A minibinder against a galectin from Bifurcata

The starting design is an 86-residue minibinder that lies against two strands of its target, a galectin from Bifurcata, possibly a single domain of that protein. The structures and binding outcomes described here all come from computer prediction, and none has been measured.

Target sequence: MECGVVATHLKVCPGEAVQVEGKILPGCKGFEVNLGKNCENLVLHFNPRFDCKGDANTIVCNSRRDGVWEDEERDTHFPFEQDSNFKVSFTFDTSEIKVKLEDGHEIPFPNRLGLDVLEYVAVEGDFKIQVLRFA

Starting binder sequence: DDDDDEKEFIIIFSGDKDDPVDIKLKDKDGDEETYRFKIEYEDDKVKVYAYDPDGDELEESDAVVAKYNDEDNLVEIYFYGYDDED

Predicted starting complex, target first:
Amino acid sequence: MECGVVATHLKVCPGEAVQVEGKILPGCKGFEVNLGKNCENLVLHFNPRFDCKGDANTIVCNSRRDGVWEDEERDTHFPFEQDSNFKVSFTFDTSEIKVKLEDGHEIPFPNRLGLDVLEYVAVEGDFKIQVLRFA
Amino acid sequence: DDDDDEKEFIIIFSGDKDDPVDIKLKDKDGDEETYRFKIEYEDDKVKVYAYDPDGDELEESDAVVAKYNDEDNLVEIYFYGYDDED
């Protein structure tokens, strides 16, 4: 199922977090959480891949500047399962976004764009969102 | 509807937020709906207004319910039935 949620006009300031909860669908190949200014300017593209784009059970993170993807970073710590619930938290700061997975694993990702505020959050892919929390 | 276990989608904001927020939902058929929510404060009361894409205020409905949780100072917006799966 290709459901999605896009939240705009947000004002997520440094020190605040975005929390996403939901259910990964059976047969999910991947899903993504995108955080930034808009769809063309992302501080973080967070993309767990079960089996897509040549990756297996790998978290791919990137940034996007004026519509151009930058350098990918990969993490093979993959505490996700198809057909199961998950939670992830994104703590925003001027130097980085810190991703916190449910098992306590943390992934720091540099704020390459240097944004002082997040205005855009999107959750897309083979995933049913249940909670979107702005703290 | 007696199926309150169909927990839909919940968006939660701090009760201190005062800017409008746009939420676009895309269902499994590719249909999109956009909502604009504005949170206002009046004498310790919090009101949440919802608007359609044309800027007209939405009538109160069972599909979109906004609540203020004063214990935690949170605004909670529930979307029922947008993705009605068991």

The binder's first strand pairs with the target's C-terminal strand, Ile10 and Ile12 making backbone hydrogen bonds along Gln130, Leu132 and Phe134. Binder Phe9 lies among target Val5 and residues 129 to 132, while binder Ile11 and Phe13 meet target Phe134. The second strand pairs with the target's N-terminal strand, joining binder Asp22, Lys24 and Lys26 to Thr8, Val6 and Gly4. Each candidate is built from the working design, the best so far, and compared with it.

1. Binder Ile12 to Asp and Asp22 to Tyr give a much lower predicted affinity. Ile12 pairs with target Leu132 and Phe134 and leans on Arg133, while Asp22 bonds to Thr8 and His9; the candidate cannot be placed reliably. Aspartate is a poor strand former and tyrosine may be too bulky beside His9, but either could be responsible.

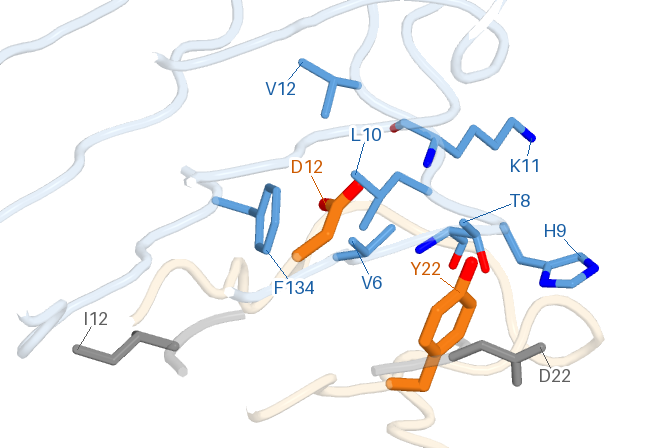
Binder Ile12 to Asp and Asp22 to Tyr, laid onto the earlier pose near target Thr8, His9 and Phe134, with old side chains gray, new ones orange and target residues blue. Dashes in these pictures mark polar contacts in a single prediction; some don't hold up in repeat predictions, and the text doesn't count them.

2. With binder Lys24 to Glu and Asp27 to Ser, the modelled interface deteriorates sharply. Lys24 pairs through its backbone with target Val6, and Asp27 only grazes Glu2 and Cys3. No dependable binding arrangement emerges, and the original contacts do not explain so large a loss.

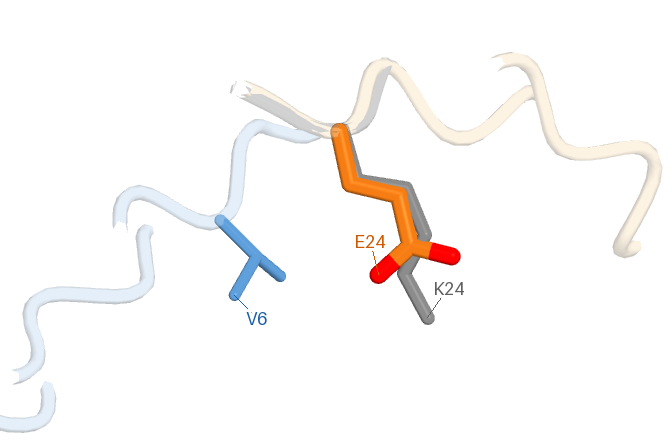
Binder Lys24 to Glu beside target Val6.

3. Predicted affinity is lower for binder Phe9 to Lys together with Asp83 to Tyr. The position of the binder becomes uncertain. Loop residue Asp83 only brushes target Lys128, whereas Phe9 covers a largely nonpolar patch including Val5, Ile129 and Leu132. A charged amine probably suits that patch badly, though this pair cannot separate the two effects.

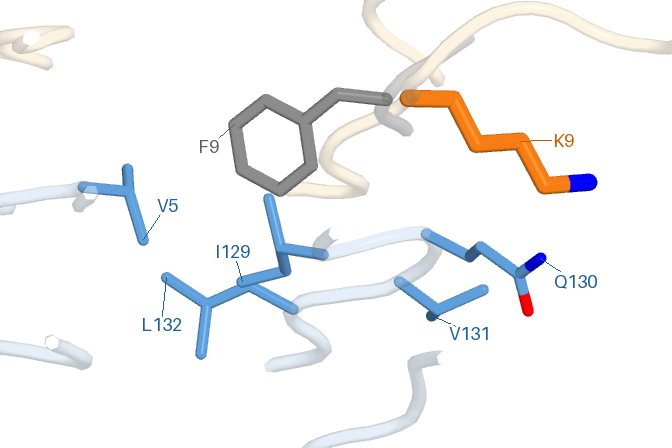
Binder Phe9 to Lys against target Val5 and Ile129 through Leu132.

4. Binder Glu8 to Leu leaves predicted affinity about the same. At this first-strand position, glutamate skims target Ile129 and Gln130, and leucine skims only Gln130. There seems to be little surface for a hydrophobic side chain to bury, and Glu8 stays.

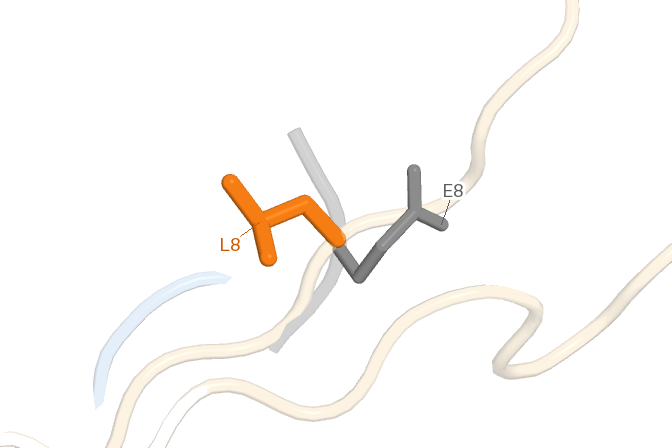
Binder Glu8 to Leu, with no target residue near enough to draw.

5. The candidate with binder Phe13 to Val and Lys17 to Glu has a lower predicted affinity. Phe13 rests against target Phe134, which the shorter valine hardly reaches. Loop position 17 stays in faint contact with target His9 and Lys11, adding a faint touch on Leu10. Lost aromatic packing is the likelier cause, although it is not tested alone.

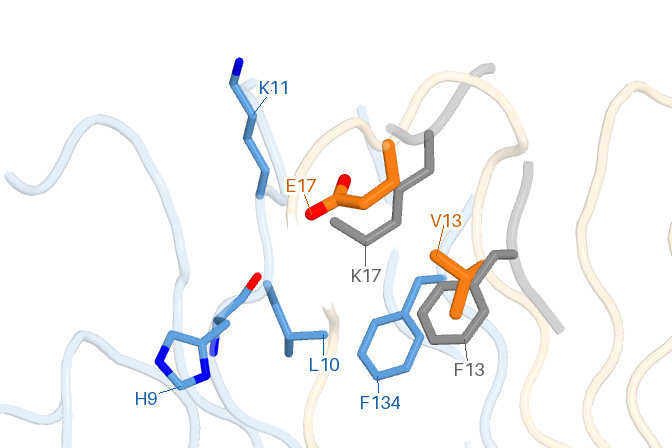
Binder Phe13 to Val and Lys17 to Glu near target His9, Leu10, Lys11 and Phe134.

6. Replacing binder Lys26 with Glu makes the modelled interface deteriorate. The backbone bond to target Gly4 survives, and binder Asp19 even gains a salt bridge to target Lys11. With the pairing intact, charge is the natural suspect: a carboxylate may be unwelcome so close to target Glu2.

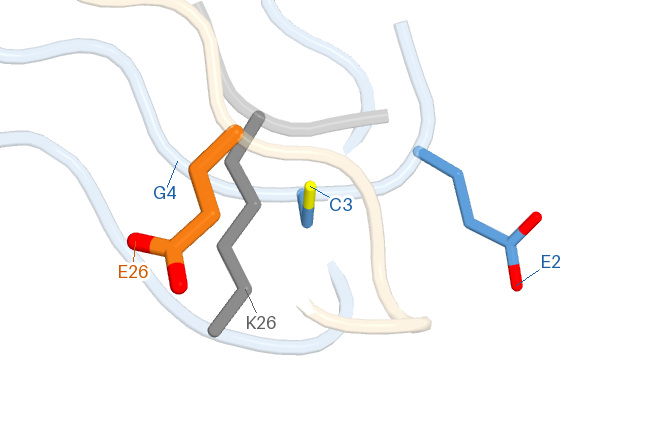
Binder Lys26 to Glu beside target Glu2, Cys3 and Gly4.

7. Binder Phe9 to Tyr and Ile10 to Asn lower the predicted affinity. The binder shifts, leaving Tyr9 without a consistent target contact, and Asn10 sits against Ala135 instead of pairing with Gln130 and Leu132. Binder Ile12 loses its bond to target Leu132, and binder Val75 now pairs with target Phe134. The added hydroxyl or asparagine's weak strand preference could have upset the original alignment.

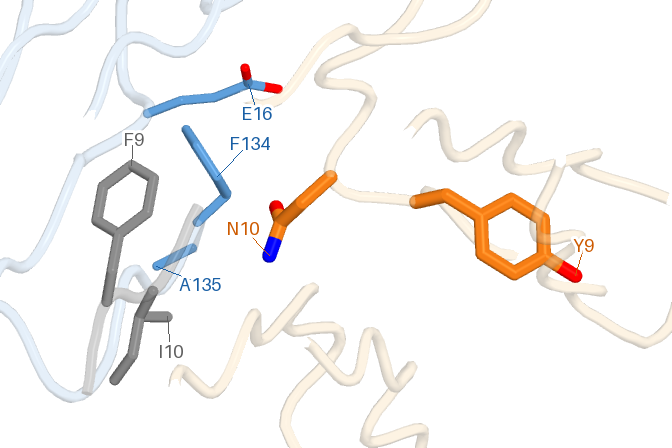
Binder Phe9 to Tyr and Ile10 to Asn, with the old binder laid onto the new pose, near target Glu16, Phe134 and Ala135.

8. When binder Phe9 to Tyr comes with Ile10 to Val, predicted affinity is far lower. Neither the ring's seat near target Val5 nor the pairing with Gln130 and Leu132 can be recovered with confidence. Valine is a conservative, strand-friendly replacement, so suspicion falls on burying the tyrosine hydroxyl, without proof. The starting sequence remains the working design.

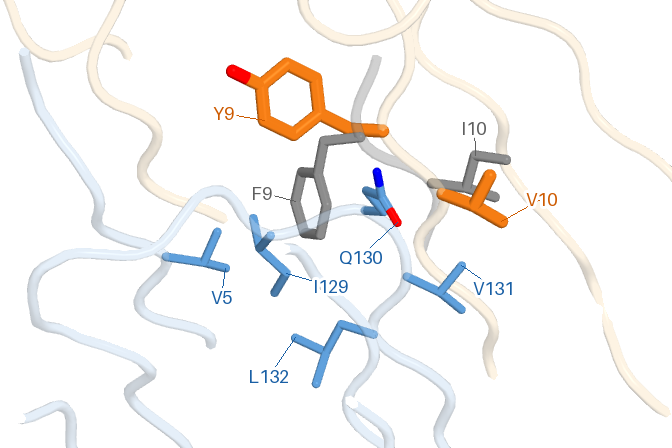
Binder Phe9 to Tyr and Ile10 to Val against target Val5 and Ile129 through Leu132.

9. Binder Asp16 to Met and Asp83 to Tyr raise the predicted affinity. Neither residue at loop position 16 holds a steady contact. Where Asp83 brushed target Lys128, Tyr83 lies against Cys3, Lys128 and Ile129 and hydrogen-bonds to the Ile129 backbone. Binder Ser14 also pairs with target Phe134 and binder Tyr82 reaches target Cys3, though binder Asp22 stops leaning on His9. The extra coverage plausibly helps, but the credit cannot be divided, and both replacements enter the working design.

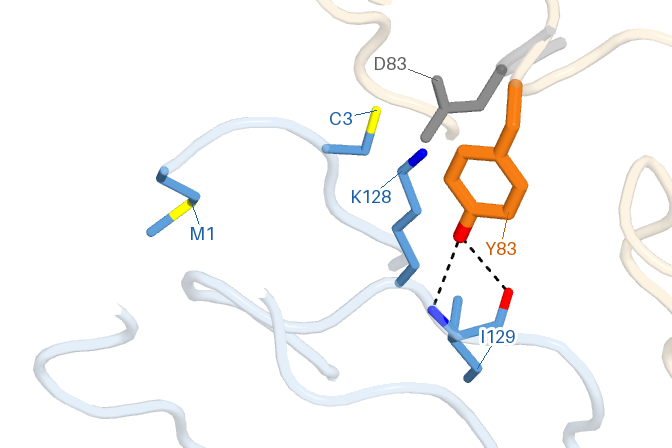
Binder Asp83 to Tyr among target Met1, Cys3, Lys128 and Ile129.

10. The modelled interface deteriorates greatly with binder Phe13 to Gln and Asp27 to Met. Glutamine keeps only a trace of the contact with target Phe134, and Met27, like the aspartate, merely grazes Glu2. Binder Phe9 loses target Leu132, while binder Lys17 gains polar contacts with target Lys11 and Glu16. As with valine, the result suggests that position 13 needs a large nonpolar face, though Met27 may contribute.

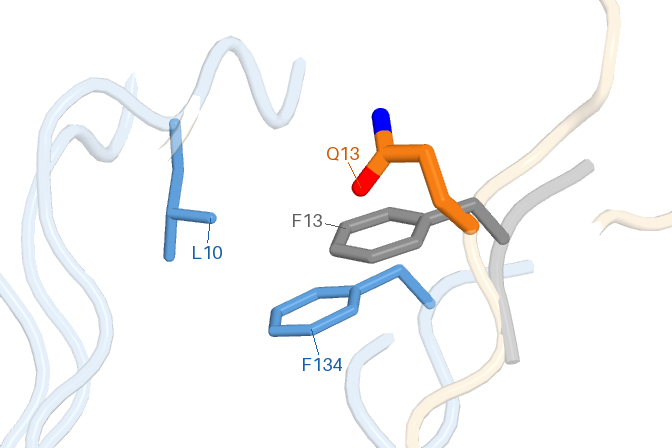
Binder Phe13 to Gln beside target Leu10 and Phe134.

11. Binder Phe9 to Gly and Tyr82 to Glu produce a steep fall in predicted affinity. Glycine leaves the patch around target Val5 uncovered, scarcely meeting Ile129 and Gln130. Glu82 loses the tyrosine's contact with target Cys3 and its hydrogen bond to the Gly4 backbone, and neighbouring binder Tyr83 lets go too. Removing both rings probably strips this end of the interface of its support.

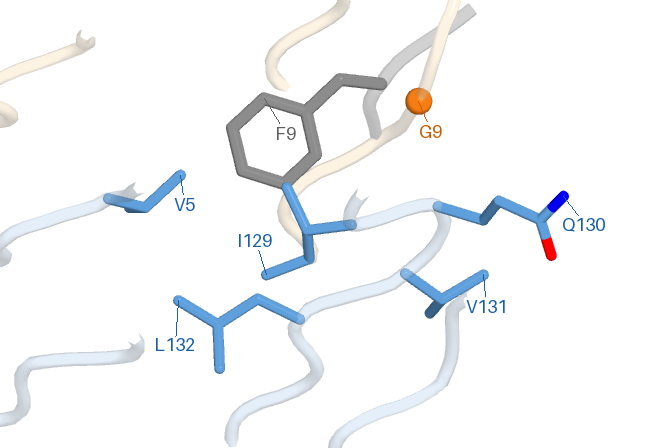
Binder Phe9 to Gly facing target Val5 and Ile129 through Leu132.

12. Predicted affinity is higher with binder Tyr83 to Pro. Proline keeps the contact with target Lys128 but gives up Cys3 and Ile129, hydrogen bond included. Meanwhile binder Tyr82 gains target Val5, and binder Ile11 gains target Leu132. Proline may stiffen the loop and let these residues settle, so an aromatic ring is evidently dispensable here. Pro83 is carried forward.

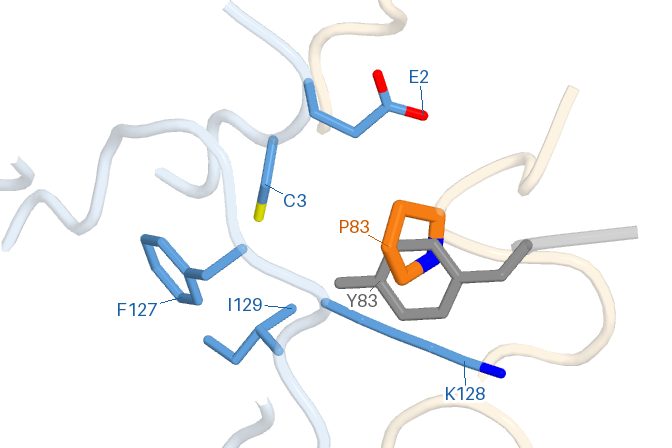
Binder Tyr83 to Pro near target Cys3, Lys128 and Ile129.

13. For binder Ile10 to His and Ile11 to Phe, predicted affinity is much lower. His10 retains the pairing with target Gln130 and Leu132 and the contact with Val131, and Phe11 still meets Leu132 and Phe134. Yet the binder shifts, with its Lys26 turning toward target Met1 and Glu2. The retained contacts explain little; larger rings may fit the paired strands less well than isoleucines.

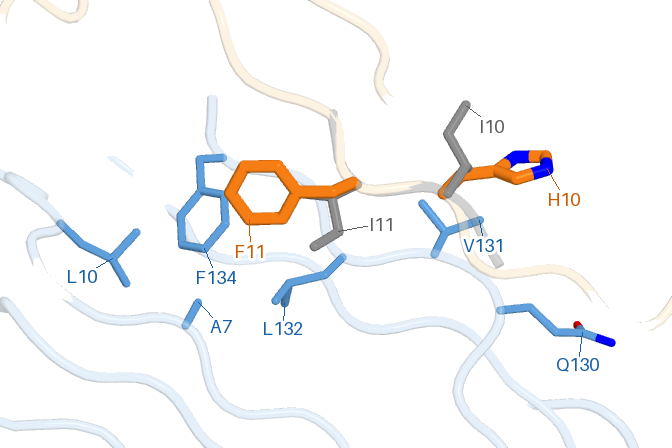
Binder Ile10 to His and Ile11 to Phe along target Gln130, Val131, Leu132 and Phe134.

14. With binder Asp18 to Gln and Lys26 to Arg, the modelled interface improves. Asp18 has no lasting contact, whereas Gln18 lies against target Leu10 and Lys11 and hydrogen-bonds to the Lys11 backbone. Arg26 preserves the pairing with target Gly4 and a salt bridge to Glu124 that lysine also makes in the working design. Binder Met16 now meets target Glu16 and Phe134, and binder Ser14 meets target Ala135. The newly engaged loop may explain the gain, but neither replacement is isolated. Both are kept.

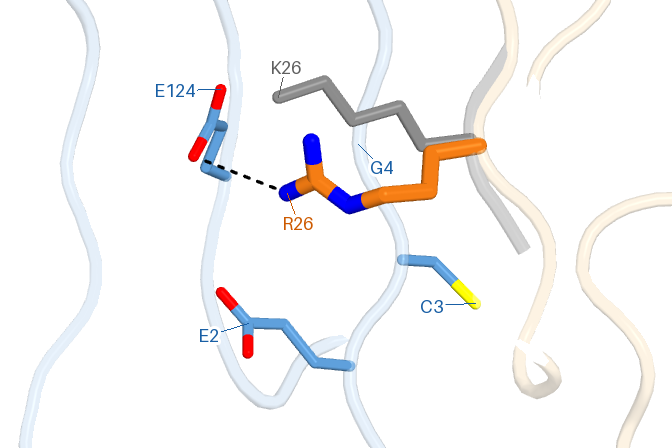
Binder Lys26 to Arg near target Glu2, Gly4 and Glu124.

15. Binder Glu8 to Leu, now in this working design, leaves predicted affinity essentially unchanged. Glutamate skims target Gln130, and leucine skims Ile129 as well. Binder Tyr82 gains target Cys3, while binder Ile10 and Ile11 lose side-chain contacts with target Val131 and Leu132. The position again looks peripheral, and Glu8 is retained.

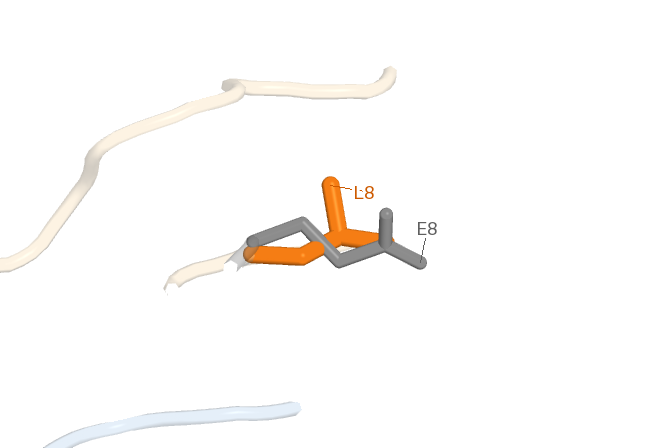
Binder Glu8 to Leu, with no target residue within drawing range.

16. On its own, binder Phe9 to Lys gives a far lower predicted affinity. Lysine only brushes target Ile129 and Gln130, abandoning Val5, Val131 and Leu132. Binder Ile10, Ile11 and Gln18 also lose contacts. This single replacement supports the view that the ring anchors the first strand in a way a flexible, charged chain cannot.

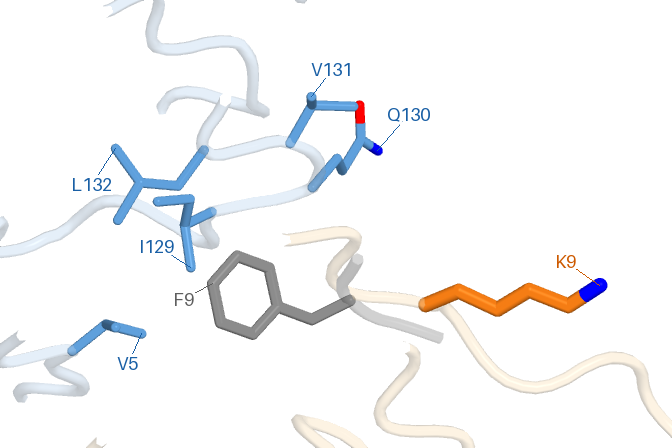
Binder Phe9 to Lys facing target Val5 and Ile129 through Leu132.

17. Combining binder Phe9 to Lys with Asp27 to Asn makes the modelled interface deteriorate severely. Lys9 holds only target Ile129, and Asn27 grazes Glu2 and Cys3 just as aspartate does. Binder Tyr82 loses target Gly4 and Val5, and binder Pro83 loses target Lys128. Given the preceding candidate, the missing phenylalanine is probably explanation enough.

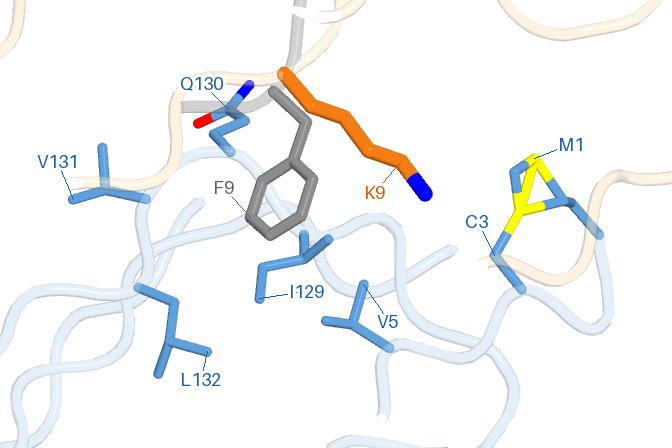
Binder Phe9 to Lys near target Cys3, Val5, Ile129 and Leu132.

The best design is candidate 14, which differs from the start by Asp16 to Met, Asp18 to Gln, Lys26 to Arg and Asp83 to Pro. Its predicted affinity is far higher than that of the starting design, and its interface is modelled with confidence.

Final binder sequence: DDDDDEKEFIIIFSGMKQDPVDIKLRDKDGDEETYRFKIEYEDDKVKVYAYDPDGDELEESDAVVAKYNDEDNLVEIYFYGYPDED

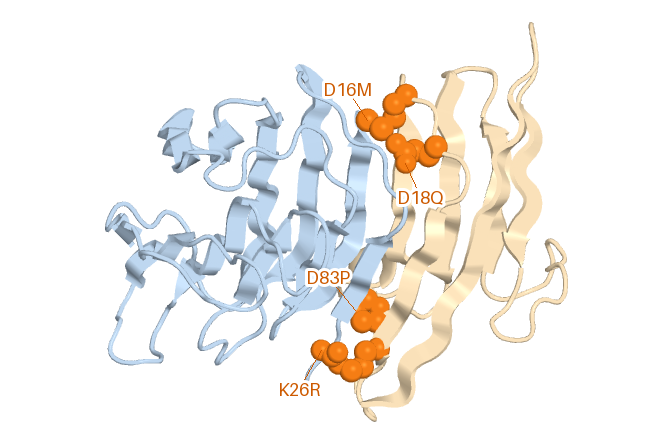
The whole final complex, with the target pale blue, the binder pale orange and side chains that differ from the start as orange spheres.

Against this target, the predictions favor two binder strands paired with target Gly4 to Thr8 and Gln130 to Phe134, with nonpolar side chains between them. Binder Phe9 is the clearest requirement, covering target Val5 and Ile129 through Leu132; every candidate with lysine, glycine or tyrosine there fares worse. Evidence from paired replacements also favors keeping isoleucines at binder positions 10 to 12, Phe13 against target Phe134, and Tyr82 by target Gly4 and Val5. Binder position 26 appears to want a positive charge near target Glu124.

In the flanking loops, the predictions favor uncharged residues over the original aspartates: Met16 by target Phe134 and Gln18 by target Leu10 and Lys11, each introduced with another replacement, and Pro83 by target Lys128. Leucine at position 8 offers no gain. They argue against glutamate at position 26, small or polar side chains at 9 and 13, and extra bulk at 10 and 11.